Designing a Nanobody Against a STAS-like Domain from Veillonella

The surface this nanobody covers is mostly helical, with a little strand alongside, and it mixes exposed aromatic and aliphatic side chains with several charged ones. It belongs to the target, a STAS-like domain-containing protein from Veillonella. Every structure and outcome described here is computed, and none has been measured.

Target sequence: MPLKQWRNEETVILDFSHAITATHSFLTALLADPIKILGLKSYKQIKIIGANETIRTIIDFVFDTYTN

Starting nanobody: QVQLVESGGGLVQTGGSLRLSCAASGRTSSVKRYGWFRQAPGKEREFVSSISVRFGFPFYANSVKGRFTISRDNAKNTVYLQMNSLKAEDTAVYYCAALVKPTLNPRDPSSYDYWGQGTQVTVSS

In silico complex, binder last:
Amino acid sequence: MPLKQWRNEETVILDFSHAITATHSFLTALLADPIKILGLKSYKQIKIIGANETIRTIIDFVFDTYTN
Amino acid sequence: QVQLVESGGGLVQTGGSLRLSCAASGRTSSVKRYGWFRQAPGKEREFVSSISVRFGFPFYANSVKGRFTISRDNAKNTVYLQMNSLKAEDTAVYYCAALVKPTLNPRDPSSYDYWGQGTQVTVSS
């Protein structure tokens, strides 16, 4: 996702409906900069749909790690 | 220093419903995840359900999927477990738990830092 969209405060939908797996490193690379820029607001501007339990576990881990 | 107090347990017939509550107090802003676990006599404590604080993702043990619903009221720092279609096998002491660090193992009781005293659920035929 382009960083410009995150700064414009639009809600971004990340659709994992067709994803069986995603690595920790991939999700970190996808989400780290938006999380650092948006901070606590990142969970409000990022909507996760269709994620299976494995992907949800990693997403929570990444966000909890970066959004102190 | 997070304190957890469960309530809502009791005696109910098979097919009935109960709603458990877990009131959290203390340094609740540090909590990353809340979980429900249960322990029947002579058995190990087992995972029932959890909910993440950031995204509100629910997680369920296979044995309760479709019957139990976890939810959280952020304003009240309270976690709920709605238990429907109760079976004798659901008889146990139910514990609320909280963890304050990132985890890749949300089903593992060893990931949880704080525990409530438990509330008894008894399902009779």

Residues are numbered sequentially along each chain, not by an antibody scheme. In the starting model, the binder's CDR2 lays Phe55 and Phe57 across a hydrophobic patch formed by the target's Tyr43, Ile48, Ile59 and Phe63. From CDR3, Pro102 and Leu104 meet the target's Phe61. The binder's Arg33 and Ser52 both engage the target's Asp60, and its Arg107 pairs with the target's Glu53. All changes are made in the binder, and each round is compared with the reference, the best design so far.

Round 1 makes Phe57Gln/Pro102Leu, and predicted binding is far weaker. Phe57 had rested against the target's Ile48, Arg56, Ile59 and Asp60, and Pro102 against Phe61, Asp64 and Thr65. The variant has no reliable docked position. A polar amide is a poor substitute for a ring lying on isoleucines, and losing proline may loosen CDR3, but the two effects cannot be separated. The starting design remains the reference.

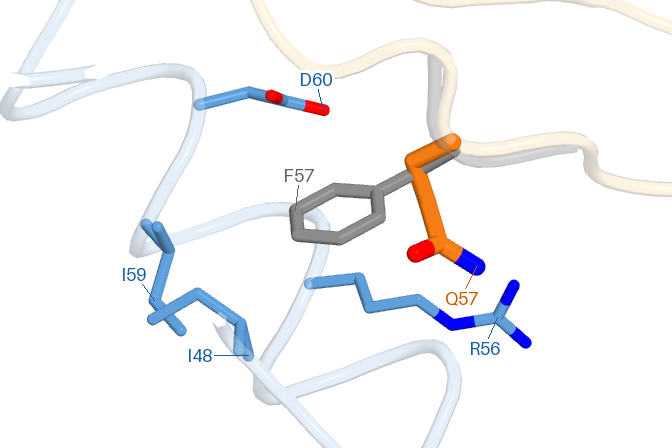
Phe57Gln laid onto the reference pose near the target's Ile48, Arg56, Ile59 and Asp60, with the old side chain gray, the new one orange and target residues blue. Each close-up shows one of several predicted models, with close polar atoms joined by dashes; some don't hold up in repeat predictions, and the text doesn't count them.

In round 2, Arg33Gly/Pro58Glu is predicted to be harmless, with no gain to justify keeping it. Glycine gives up the salt bridge to the target's Asp60, and the binder's Phe59 loses touch with Thr57. Glu58 keeps proline's hydrogen bond to the target's Arg56, which is made through the binder's backbone. The salt bridge thus appears dispensable.

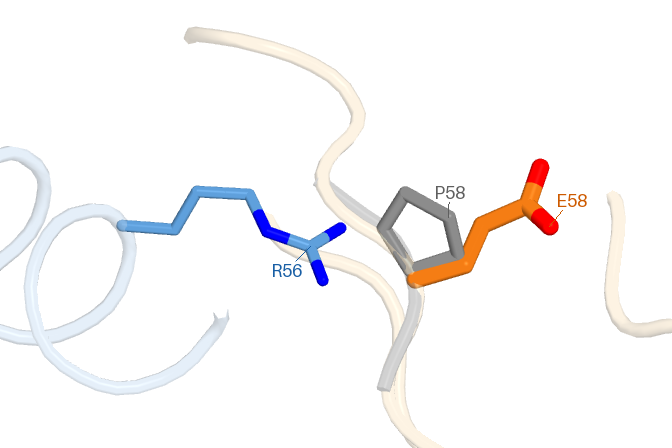
Pro58Glu beside the target's Arg56.

With Pro102Asn in round 3, the modelled interface deteriorates. Asparagine still touches the target's Asp64 but leaves Phe61 and Thr65, and a new salt bridge from the binder's Lys32 to Asp64 does not compensate. A short polar side chain probably covers Phe61 less well than the proline ring does, so proline stays.

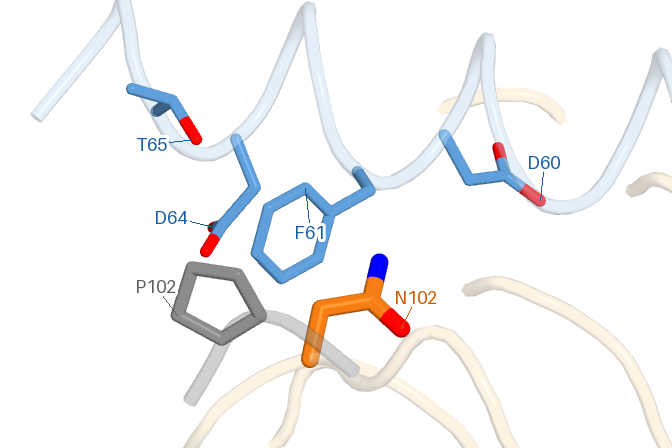
Pro102Asn among the target's Asp60, Phe61, Asp64 and Thr65.

Round 4 tests Arg107Asn and leaves predicted binding about the same. The salt bridge to the target's Glu53 disappears, and asparagine finds no lasting partner. Ion pairs often contribute little when water can satisfy both charges, which may be the case here. The reference is unchanged.

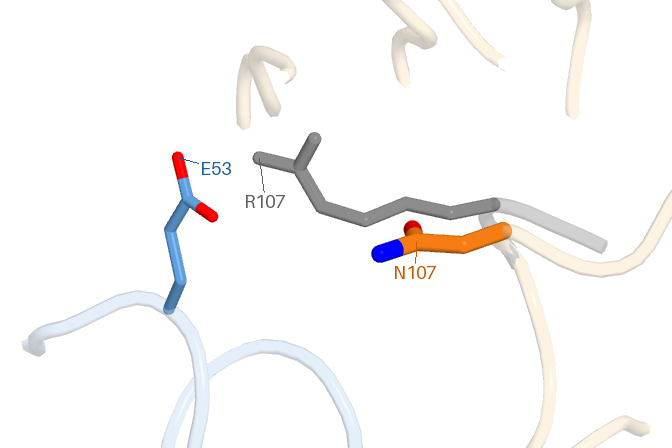
Arg107Asn near the target's Glu53.

Phe55Arg/Leu104Glu, in round 5, is predicted to weaken binding greatly. Phe55 had covered the target's Tyr43, Ile48, Ile59 and Phe63, while Leu104 lay against Ile58 and Phe61. The variant cannot be placed with confidence and is discarded. Both changes bring a charge onto a hydrophobic surface, where shedding water is costly, and either could be responsible.

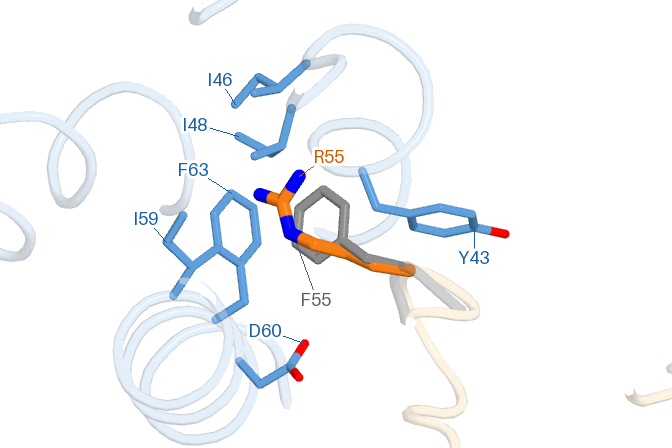
Phe55Arg laid onto the reference pose, with the target's Tyr43, Ile46, Ile48, Ile59, Asp60 and Phe63.

Round 6 brings Arg33Lys/Leu104Thr, and the modelled interface holds level. Lysine preserves the salt bridge to the target's Asp60. Threonine keeps contact with Phe61 but no longer reaches Ile58, and the binder's Phe59 again parts from Thr57. A smaller, uncharged residue seems acceptable at position 104, though the pair is not adopted.

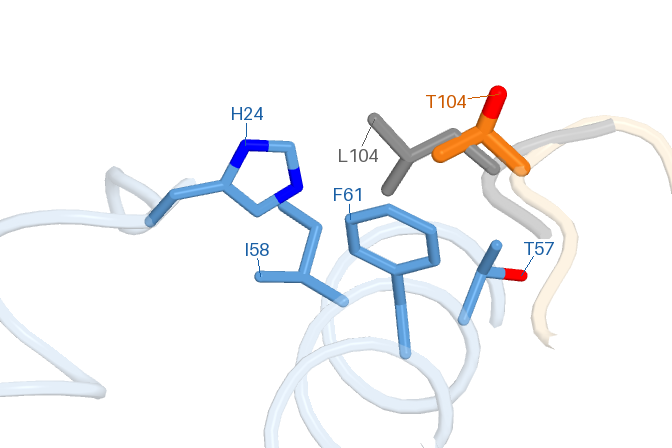
Leu104Thr with the target's His24, Thr57, Ile58 and Phe61.

Leu104Tyr, alone in round 7, is predicted to be very harmful. Where leucine fitted against the target's Ile58 and Phe61, tyrosine leaves the complex without a credible pose. Since threonine was tolerated, the likely problem is the bulk of the rigid ring. Leucine is retained.

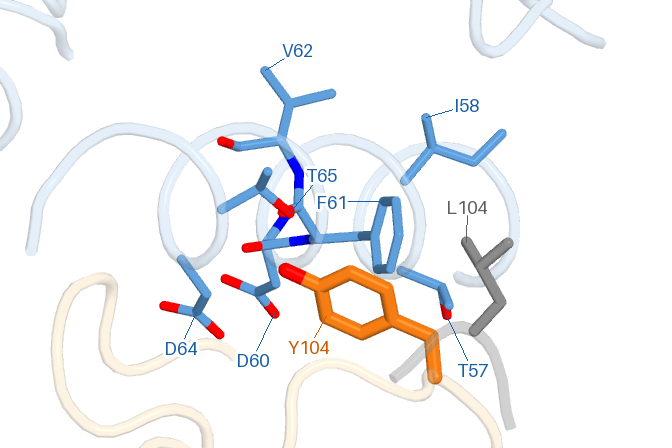
Leu104Tyr laid onto the reference pose, with the target's Thr57, Ile58, Asp60, Phe61, Val62, Asp64 and Thr65.

For Ser52Asp/Phe55Leu in round 8, predicted binding is much weaker. No dependable pose emerges, and the pair is dropped. Ser52 had formed a hydrogen bond to the target's Asp60, so aspartate would set one negative charge against another. Leucine offers the hydrophobic patch a smaller side chain than phenylalanine. Repulsion is a plausible cause, but this round alone cannot establish it.

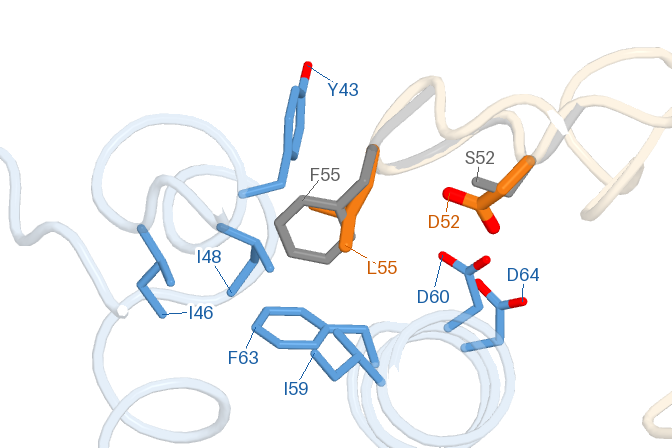
Ser52Asp/Phe55Leu laid onto the reference pose, with the target's Tyr43, Ile46, Ile48, Ile59, Asp60, Phe63 and Asp64.

Round 9 introduces Lys32Arg/Pro106Lys, and the modelled interface deteriorates. Lys32 merely touched the target's Asp64, whereas arginine adds a salt bridge and a hydrogen bond to its backbone. Lys106 still meets Thr57, but the binder's Pro102 loses Thr65. These contacts do not readily explain the decline, although removing a proline may unsettle CDR3. Neither change is kept.

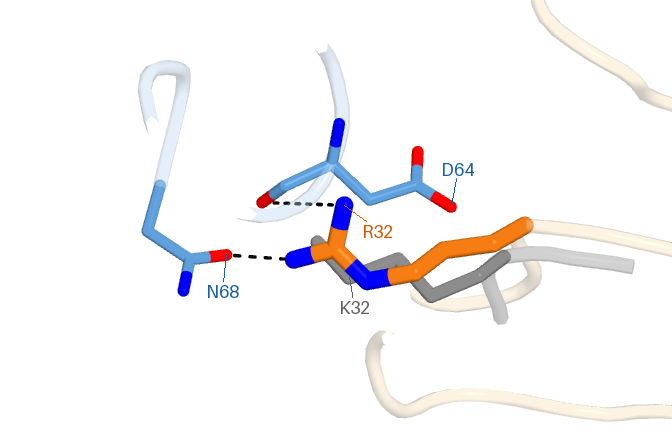
Lys32Arg beside the target's Asp64 and Asn68.

In round 10, Phe55Ile/Phe59Met makes little difference to predicted binding. Isoleucine keeps the target's Phe63 and touches Asp60, but gives up Tyr43, Ile48 and Ile59. Methionine retains Glu53 and Thr57 while losing Arg56, and the binder's Ser52 adds close contact with Asp60. The reference stands, but neither position seems to require an aromatic ring.

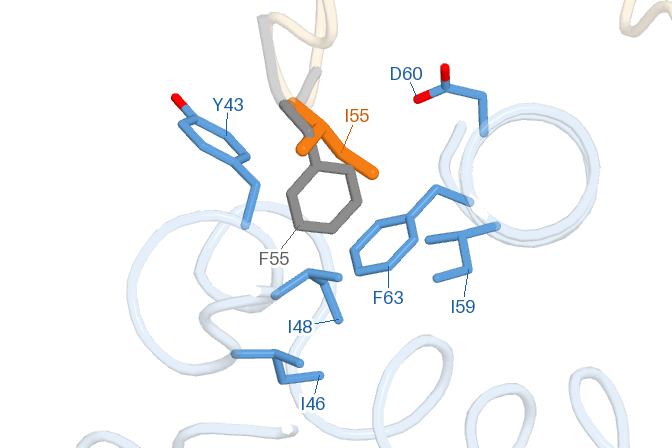
Phe55Ile with the target's Tyr43, Ile46, Ile48, Ile59, Asp60 and Phe63.

Lys32Leu/Pro58Thr, in round 11, is predicted to strengthen binding. Leucine touches the target's Asp64 as lysine did, and threonine keeps the backbone hydrogen bond to Arg56. With the same partners before and after, the contacts leave the gain unexplained, and neither change can be credited alone. This design becomes the reference.

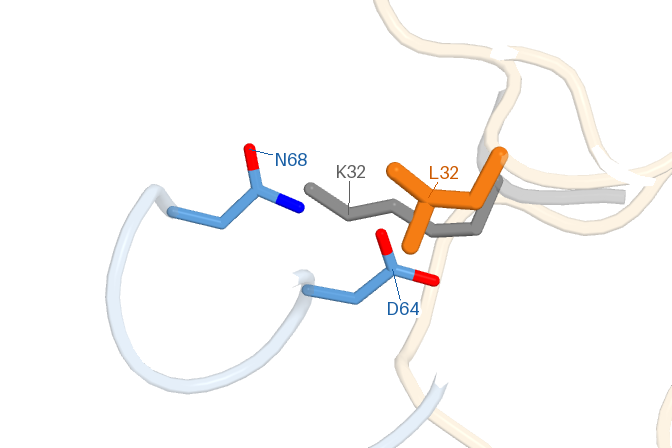
Lys32Leu beside the target's Asp64 and Asn68.

Round 12 makes Phe55Leu by itself, and the modelled interface improves. In the current reference, Phe55 touches the target's Tyr43, Ile46, Ile48, Ile59 and Phe63, and leucine keeps only Tyr43, Ile59 and Phe63. The binder's Arg54 also loses a salt bridge to Asp64 and a hydrogen bond to Thr67, both present in that reference. Leucine may simply settle into the patch more comfortably despite touching less of it, and it is carried forward. The result also points to Asp52 as the liability in round 8, although the background differs.

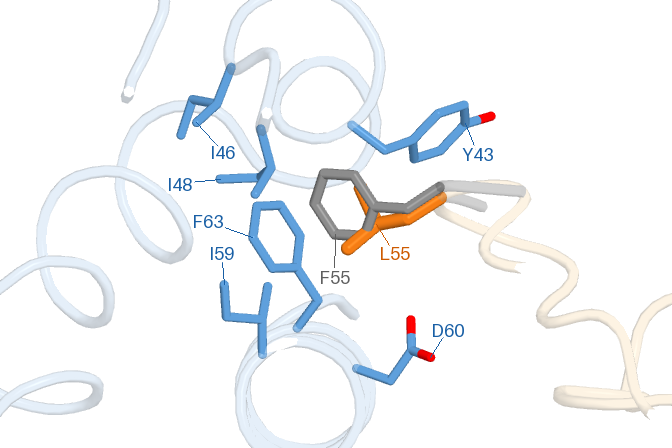
Phe55Leu with the target's Tyr43, Ile46, Ile48, Ile59, Asp60 and Phe63.

Arg33Pro/Thr58Met is predicted to be harmless in round 13. Proline abandons the salt bridge to the target's Asp60, while methionine maintains the backbone hydrogen bond to Arg56. As in round 2, both positions appear to accept very different side chains. The reference does not move.

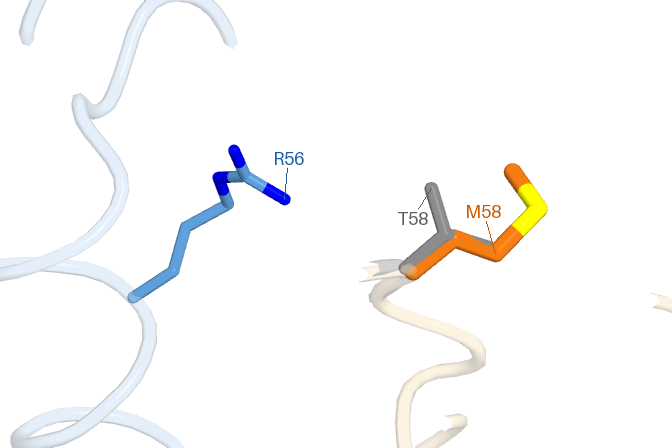
Thr58Met beside the target's Arg56.

Round 14 combines Arg54Leu/Pro102Gln, with no clear shift in predicted binding. Arg54 touched the target's Tyr43, and leucine extends this to Phe63 and Thr67. Glutamine loses Asp64 but stays against Phe61, which asparagine left in round 3. Keeping that contact may be what matters, or one change may offset the other. The pair is set aside.

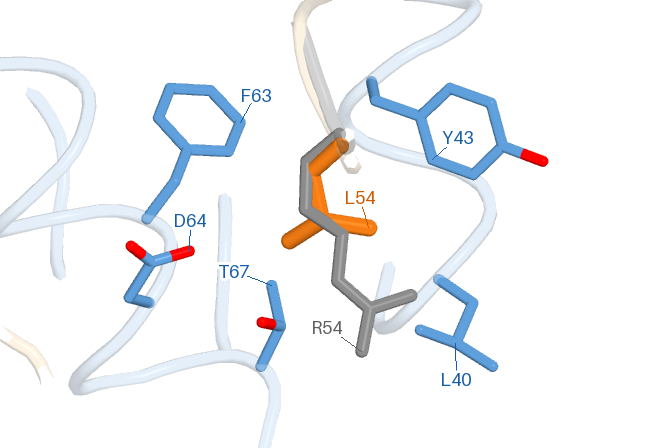
Arg54Leu among the target's Leu40, Tyr43, Phe63, Asp64 and Thr67.

With Arg33Gln/Ser52Tyr in round 15, the modelled interface deteriorates sharply. Glutamine makes no steady contact in place of the salt bridge to the target's Asp60. Tyrosine lies against Asp60 and Asp64 and forms a hydrogen bond to the latter, giving up serine's bond to Asp60. Because losing Arg33 was tolerated before, crowding by Tyr52 is the likelier cause. The variant is rejected.

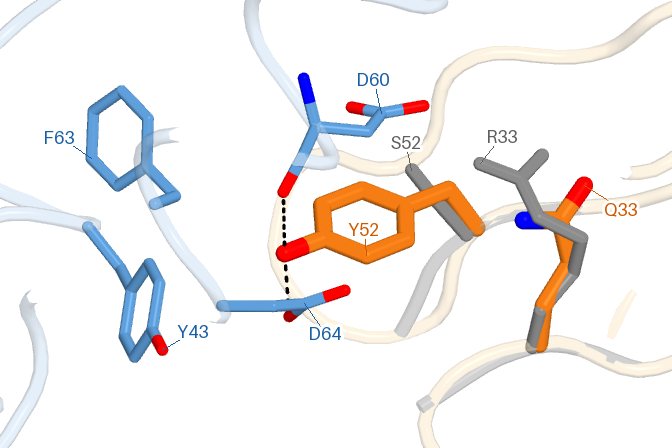
Arg33Gln/Ser52Tyr with the target's Tyr43, Asp60, Phe63 and Asp64.

Round 16 tries Ser52Lys/Thr58Asp, which is predicted to weaken binding severely. Lysine brushes the target's Asp60 and forms a salt bridge with Asp64, but serine's hydrogen bond is gone. Asp58 loses the backbone bond to Arg56, and the binder's Leu55 comes away from Phe63. A long side chain at position 52 may displace CDR2, though aspartate could share the blame. Neither change is adopted.

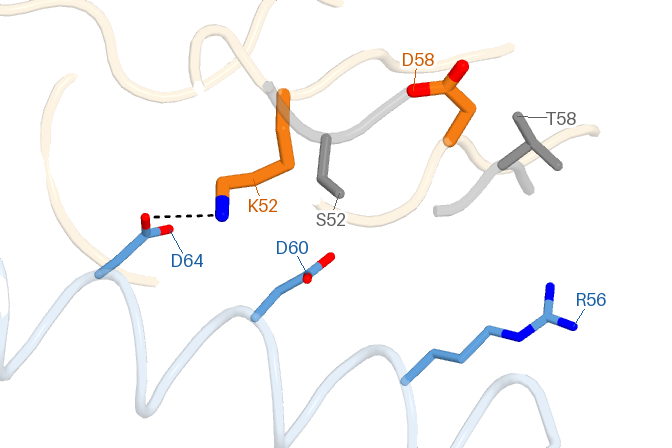
Ser52Lys/Thr58Asp with the target's Arg56, Asp60 and Asp64.

In round 17, Arg54Gly/Arg107Tyr gives stronger predicted binding. Glycine only grazes the target's Tyr43, where arginine had rested. Tyrosine replaces the salt bridge to Glu53 with a hydrogen bond, and the backbone of the binder's framework residue Tyr60 gains another to Glu53. Glycine may ease the CDR2 turn, or tyrosine may help seat the binder around Glu53, but their shares are unknown. Both changes enter the reference.

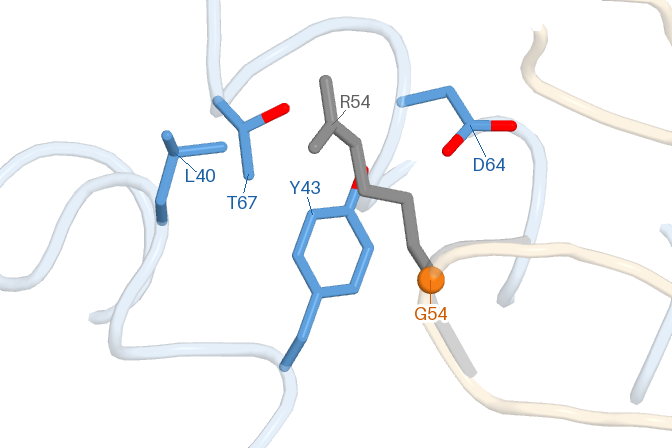
Arg54Gly near the target's Leu40, Tyr43, Asp64 and Thr67.

This design, Lys32Leu/Arg54Gly/Phe55Leu/Pro58Thr/Arg107Tyr, is the best overall, and its predicted binding is far stronger than that of the start. Its interface is modelled with confidence and includes a salt bridge from the framework residue Lys65 to the target's Glu53.

Final nanobody: QVQLVESGGGLVQTGGSLRLSCAASGRTSSVLRYGWFRQAPGKEREFVSSISVGLGFTFYANSVKGRFTISRDNAKNTVYLQMNSLKAEDTAVYYCAALVKPTLNPYDPSSYDYWGQGTQVTVSS

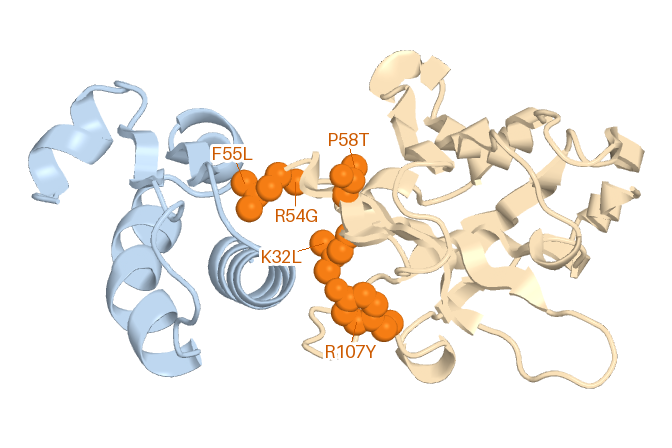
The whole final complex, with the target pale blue, the binder pale orange and the side chains that differ from the start as orange spheres.

Against this target, the predictions favor well-fitted hydrophobic contact. The target's Tyr43 and Phe63 suit a nonpolar residue at binder position 55, preferably leucine. Phe57 covers Ile48 and Ile59 and is worth keeping, although it was never changed alone. The target's Phe61 is well served by proline at 102 and a modest, uncharged side chain such as leucine at 104. Among the polar contacts, the models favor a small serine at 52 bonded to Asp60, a backbone bond from position 58 to Arg56, and hydrogen bonds to Glu53 from Tyr60 and Tyr107.

The predictions disfavor bulky or charged residues at 52, tyrosine at 104, asparagine at 102, and charges placed on the hydrophobic patches, though several of these were tested only in pairs. The salt bridges from positions 33 and 107 appear optional, and no variant that added one to the target's Asp64 improved predicted binding.